Computed replacements in a minibinder against a thiamine-binding protein domain

The target is the thiamine-binding protein domain-containing protein from Kickxellaceae.

Target sequence: MYVSGEIQIVPIGADVSFTRYIAKVKTILDASGLQHTMHDSGTNFQGDFALVTRVTEECMQSVMDNGAPRVLCYLKLGARTDKEYAKELPAAEKVKKYLDQQQQEQ
Starting binder sequence: MIFRQNGLRAIIDVRPAYDPDDPEVTPYLTLDLEDLEDPSADERRAAVRGAMALARREMDAVLRERQ

Both the complexes and the effects on binding described here are computed estimates from modeled structures, and none has been tested by experiment.

Trial 1. The replacements are T30I/R56W, made together in the starting design. The pair is likely, relative to the running best, neutral for binding the target, by prediction. Binder residue 30 lies on strand 3, where threonine and then isoleucine rest against target Y74. Binder residue 56 lies on helix 1, where arginine and then tryptophan lie against target M1 and F49. Both positions keep their neighbours although the side chains differ greatly in polarity, which may be why little changes. Neither replacement is carried forward.

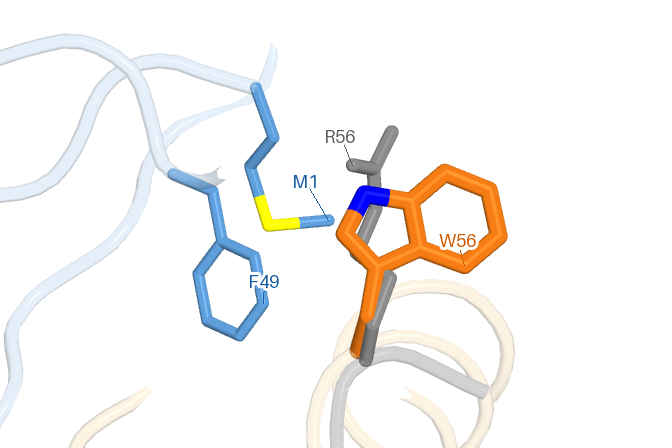
Close-up of R56W, with the old side chain in gray, the new one in orange and target residues M1 and F49 in blue. Dashes in these pictures mark polar contacts in a single prediction; a bond that most other predictions lack is treated as absent in the text.

Trial 2. The replacement is A41D, on helix 1 of the binder. Introduced into the binder, A41D gives a predicted affinity that is conserved. Alanine 41 lies against target Q61. Aspartate keeps that contact and adds a hydrogen bond to Q61, but it also brings a negative charge close to target D65. The new bond and the repulsion between like charges may roughly offset each other. The running best keeps A41.

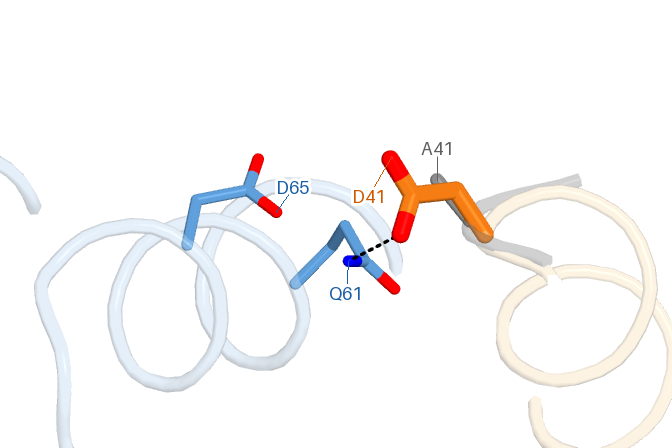
Close-up of A41D, with target residues Q61 and D65.

Trial 3. The replacement is L29A, on strand 3 of the binder. Summary for L29A: a predicted improvement. In the running best, the backbone of L29 hydrogen-bonds with target L75 and the side chain also lies against L75. With alanine, the backbone of residue 29 pairs with target L77 instead. Its neighbours move in step: P27 now pairs with target A79 and L31 with target L75. Binder D32 gains contact with target Y74, while E34 loses R70 and D35 loses M64. The smaller side chain possibly lets the strand settle in this shifted pairing, though the contacts alone do not show why that should be favored. L29A is carried forward.

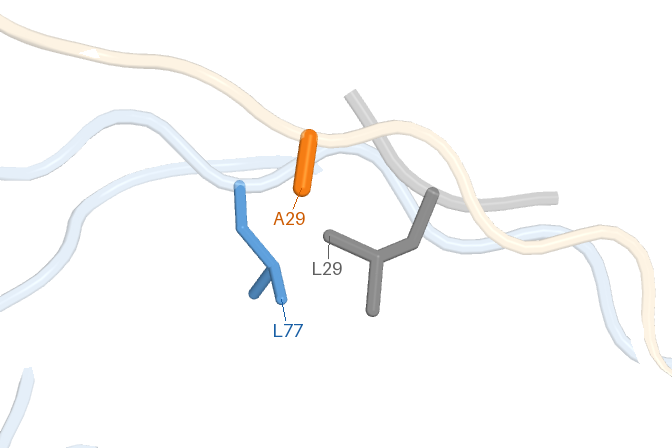
Close-up of L29A, with the old binder laid onto the new pose and target residue L77.

Trial 4. The replacement is L8M, on strand 2 of the binder. If the binder undergoes L8M, its complex with the target is predicted to form as readily. Leucine 8 sits at the margin of the interface, with only a slight contact to target M60, and methionine does no more. Exchanging one nonpolar side chain for another at so marginal a position would be expected to matter little. The running best keeps L8.

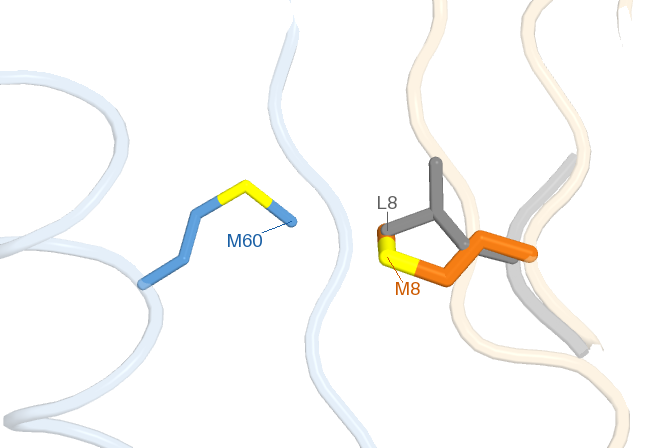
Close-up of L8M, with target residue M60.

Trial 5. The replacements are E24H/P27I, made together in the binder. Flagging E24H/P27I: the predicted complex is probably tighter than the running best. Residue 24 lies in the loop before strand 3; glutamate there only grazes target T81 and D82, whereas histidine rests against target R80. Residue 27 is on strand 3. As proline it pairs through its backbone with target A79, and as isoleucine it pairs with target L77 and also touches L77 with its side chain. The pose shifts: V25 now pairs with A79, T26 and Y28 reach target K76, and the earlier backbone bonds of A29 to L77 and L31 to L75 are lost. Proline lacks the backbone N–H that isoleucine has, which may limit strand pairing, but this trial cannot divide the credit between the two replacements. Both are carried forward.

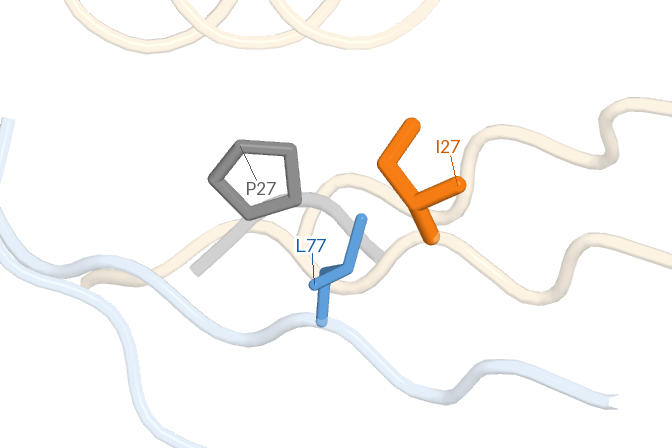
Close-up of P27I, with the old binder laid onto the new pose and target residue L77.

Trial 6. The replacement is L31M, on strand 3 of the binder. L31M is likely, relative to the running best, neutral for binding the target, according to the model. Leucine 31 touches target M60 and C73, and its backbone hydrogen-bonds with C73. Methionine keeps all of this and adds contact with target L75, while binder Q67, at the far end of the chain, loses target T81. Both side chains are nonpolar and of similar size, which fits the small effect. The running best keeps L31.

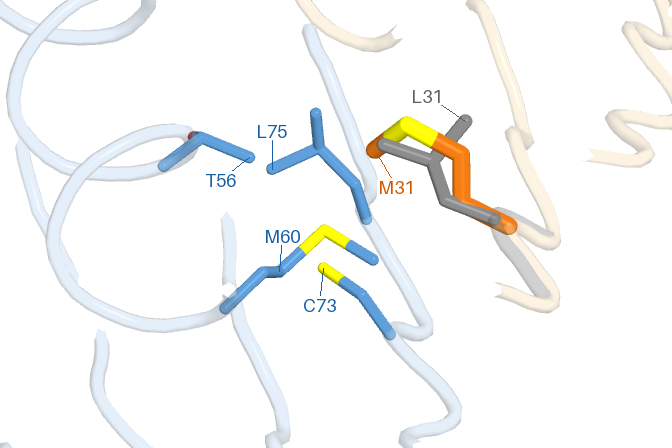
Close-up of L31M, with target residues T56, M60, C73 and L75.

Trial 7. The replacement is D35F, on strand 3 of the binder. Introduced into the binder, D35F gives an affinity that is predicted to be improved. Aspartate 35 lies against target M64, and its backbone hydrogen-bonds with target P69. Phenylalanine keeps both contacts. Elsewhere, contacts of binder L33 with V71, A41 with Q61 and V48 with M60 are lost, so the gain does not come from a longer list of contacts. A plausible reason is that a nonpolar aromatic ring suits the methionine better than a charged group does. D35F is carried forward.

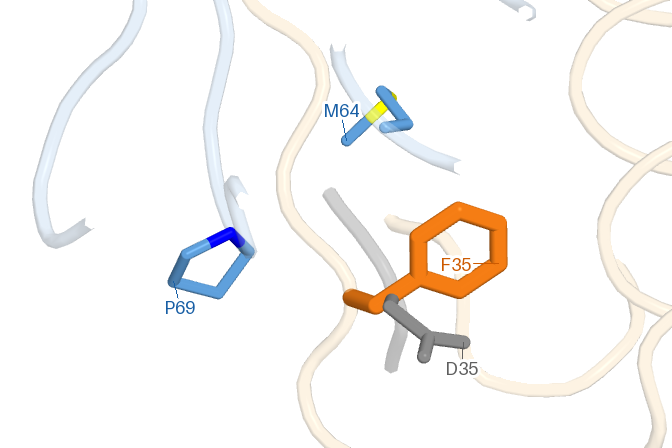
Close-up of D35F, with target residues M64 and P69.

Trial 8. The replacement is L31M, now in the binder that carries F35. Summary for L31M: a neutral change, as predicted. In this background the backbone of L31 still hydrogen-bonds with target C73, but its side chain has no listed contact. Methionine keeps the backbone bond and touches target C73 and L75. The added nonpolar contact brings no visible benefit, perhaps because it is modest beside the pairing that both residues share. The running best keeps L31.

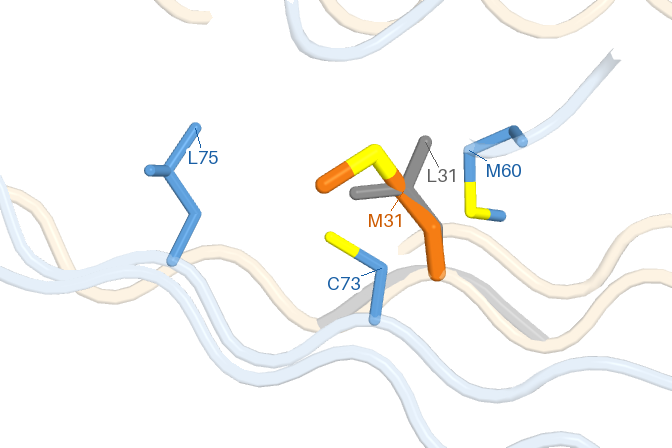
Close-up of L31M in the binder carrying F35, with target residues M60, C73 and L75.

Trial 9. The replacement is L31R, at the same strand 3 position. If the binder undergoes L31R, its complex with the target is predicted to form far less readily. Leucine's backbone bond with target C73 disappears, and arginine has no lasting contact with the target. On helix 1, binder M59 leaves target F49 and moves against L77. A likely reason is that a positive charge is poorly accommodated beside the nonpolar residues M60, C73 and L75. The running best keeps L31.

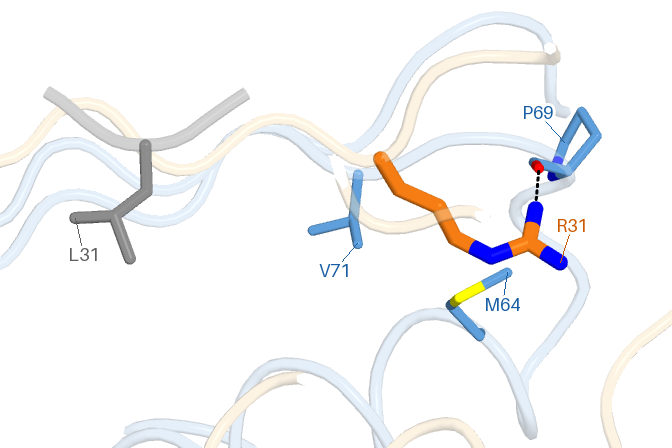
Close-up of L31R, with the old binder laid onto the new pose and target residues M64, P69 and V71.

Trial 10. The replacement is R56H, on helix 1 of the binder. Flagging R56H: the predicted complex is probably indistinguishable from the running best. In the current pose, arginine 56 lies against target F49 and T53, and histidine touches the same two residues. Neither side chain forms a listed hydrogen bond or salt bridge with the target here, so there may be little specific chemistry to lose. The running best keeps R56.

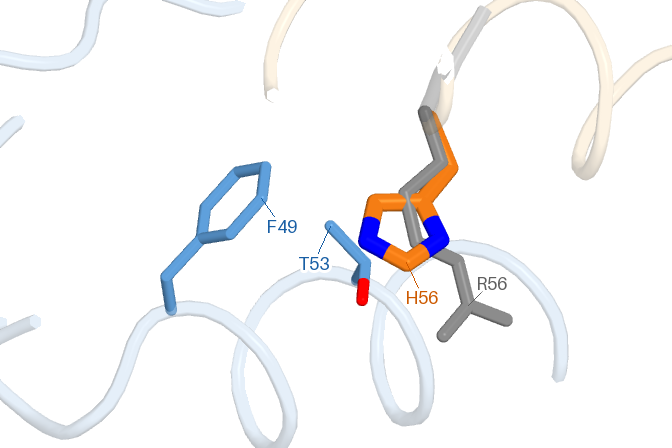
Close-up of R56H, with target residues F49 and T53.

Trial 11. The replacements are L31M/R56H, made together. The pair is likely, relative to the running best, neutral for binding the target, by prediction. Methionine 31 keeps the backbone bond with target C73 and adds side-chain contact with C73 and L75. Histidine 56 stays against target T53 but loses F49. Binder H24 also gains contact with A79, and V48 and M52 gain contact with M60. These extra contacts do not translate into a predicted gain, and the contacts do not say why. Neither replacement is carried forward.

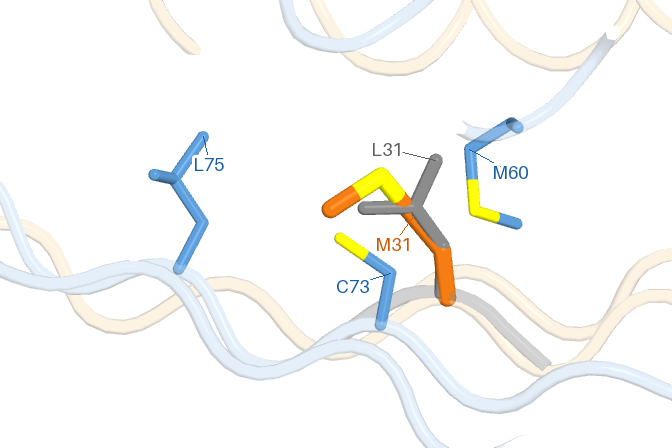
Close-up of L31M, from the trial that pairs it with R56H, with target residues M60, C73 and L75.

Trial 12. The replacements are L31I/E34K, both on strand 3 of the binder. Introduced into the binder, L31I/E34K gives a predicted affinity that is compromised. Isoleucine 31 keeps the backbone bond with target C73 and gains contact with M60. Residue 34 lies against target R70 both as glutamate and as lysine, but the replacement turns a negative charge into a positive one beside a positive arginine. Repulsion there is a reasonable suspect, though the trial does not separate it from any effect of isoleucine. The running best keeps L31 and E34.

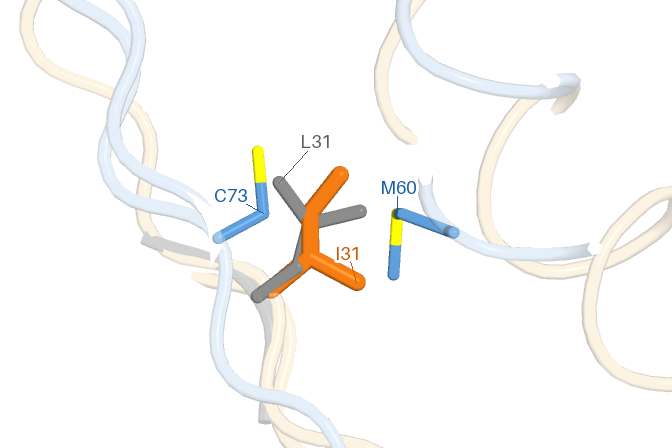
Close-up of L31I, with target residues M60 and C73.

Trial 13. The replacement is L33I, on strand 3 of the binder. Summary for L33I: a predicted setback. Leucine 33 touches target M60 and M64, and its backbone hydrogen-bonds with target V71. Isoleucine keeps every one of these contacts, and binder R66 even gains target T81. The contacts therefore do not explain the result. The two side chains are equally nonpolar but branch at different points, so a difference in fit is possible. The running best keeps L33.

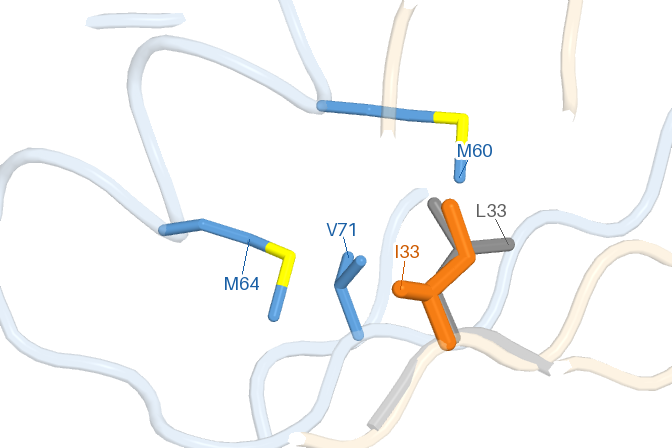
Close-up of L33I, with target residues M60, M64 and V71.

Trial 14. The replacements are H24R/A29V, made together. If the binder undergoes H24R/A29V, its complex with the target is predicted to form as readily. Histidine 24 hydrogen-bonds to target R80 and rests against it; arginine, which shares R80's positive charge, is left with only marginal contact to A79 and R80. Valine 29 keeps the backbone bond with target L75 and adds side-chain contact there. Binder P23 also gains a backbone bond with target T81. Losses at one position may be balanced by gains at others. The running best keeps H24 and A29.

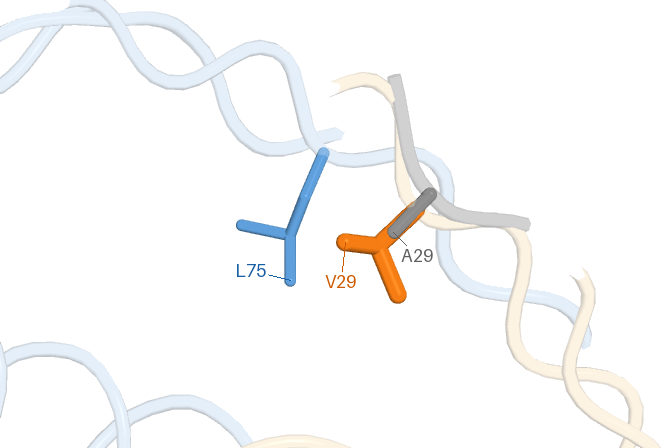
Close-up of A29V, with target residue L75.

Trial 15. The replacements are D22Y/L33Y, one in the loop before strand 3 and one on the strand. Flagging D22Y/L33Y: the predicted complex is probably looser than the running best. Aspartate 22 forms a salt bridge with target R80, which uncharged tyrosine cannot replace; it only grazes R80. Tyrosine 33 keeps the backbone bond with target V71 and contact with M64 but loses M60. Binder L63 gains R80 and T81, evidently without making up the difference. Loss of the charge pair may contribute, but the two replacements are not separated. The running best keeps D22 and L33.

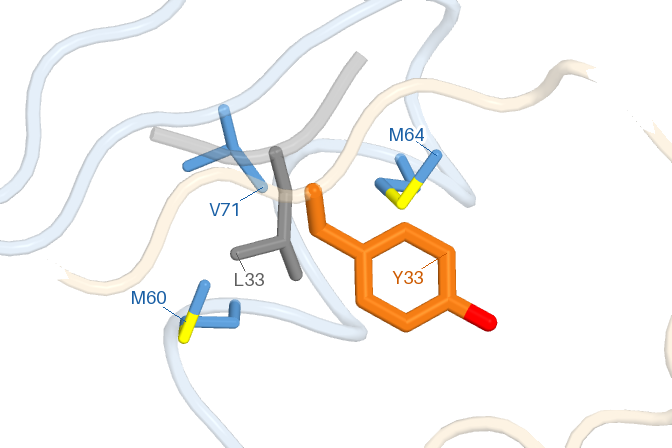
Close-up of L33Y, with target residues M60, M64 and V71.

Trial 16. The replacement is I27P, on strand 3 of the binder. I27P is likely, relative to the running best, detrimental to binding the target, according to the model. The backbone of I27 hydrogen-bonds with target L77; proline pairs with A79 instead and lies against it. Binder Y28 gains L77, and M59 gains L77 and A79 but loses F49. Proline's missing backbone N–H again offers a plausible reason, since the new contacts do not rescue the prediction. The running best keeps I27.

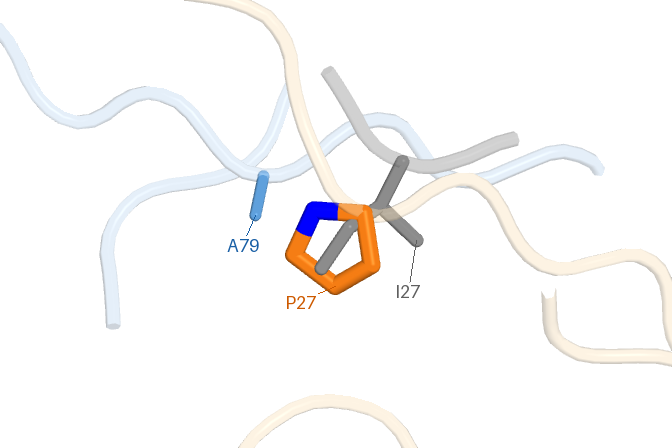
Close-up of I27P, with the old binder laid onto the new pose and target residue A79.

Trial 17. The replacement is L31W, on strand 3 of the binder. Introduced into the binder, L31W gives a predicted affinity that is conserved. Tryptophan keeps the backbone bond with target C73 and adds side-chain contact with C73 and L75, much as methionine does. The site seems to tolerate a large aromatic side chain, perhaps because it remains largely nonpolar. The running best keeps L31.

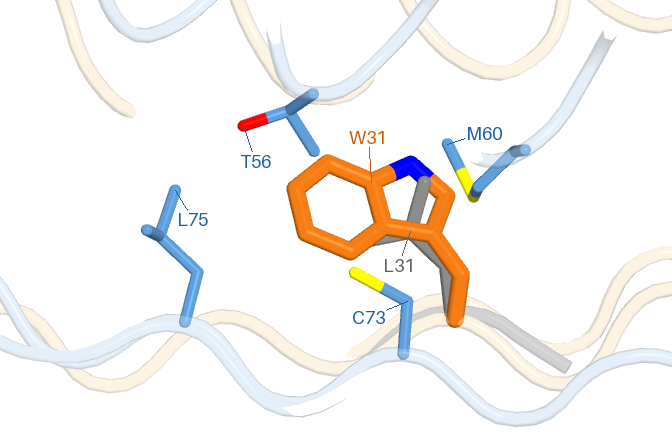
Close-up of L31W, with target residues T56, M60, C73 and L75.

The overall best design is therefore the starting binder with E24H/P27I/L29A/D35F. Its complex is predicted to be far better than that of the start.

Final binder sequence: MIFRQNGLRAIIDVRPAYDPDDPHVTIYATLDLEFLEDPSADERRAAVRGAMALARREMDAVLRERQ

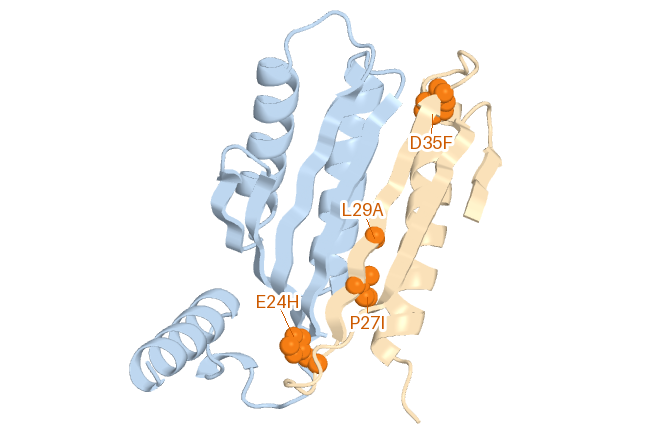
The whole final complex, with the target in pale blue, the binder in pale orange and the side chains that differ from the start as orange spheres.

What this target wants from a binder, as far as the predictions favor it, is first a well-paired strand. Binder residues 25, 27, 29, 31, 33 and 35 form backbone hydrogen bonds with target A79, L77, L75, C73, V71 and P69. At 27, isoleucine is favored over proline, as the single reversal shows. At 29, alanine is favored over leucine in the starting background; valine looks tolerable, though it was tried only alongside H24R. At 31, leucine, methionine and tryptophan are predicted to be equivalent, while arginine is strongly disfavored. At 33, leucine is favored over isoleucine, and tyrosine fares poorly only in company with D22Y. At 35, phenylalanine beside M64 is favored over aspartate.

Charge matters at the strand's edges. Acidic residues suit target R70 and R80: D32 and D22 form salt bridges with them, and E34 lies against R70. Lysine at 34 and tyrosine at 22 both belong to disfavored pairs, so their separate costs remain uncertain, as does the separate value of histidine at 24. On helix 1, position 56 accepts arginine or histidine, and position 41 accepts alanine or aspartate, with little predicted effect. The things to avoid are a positive charge at 31, proline at 27 and, more tentatively, a positive charge facing R70.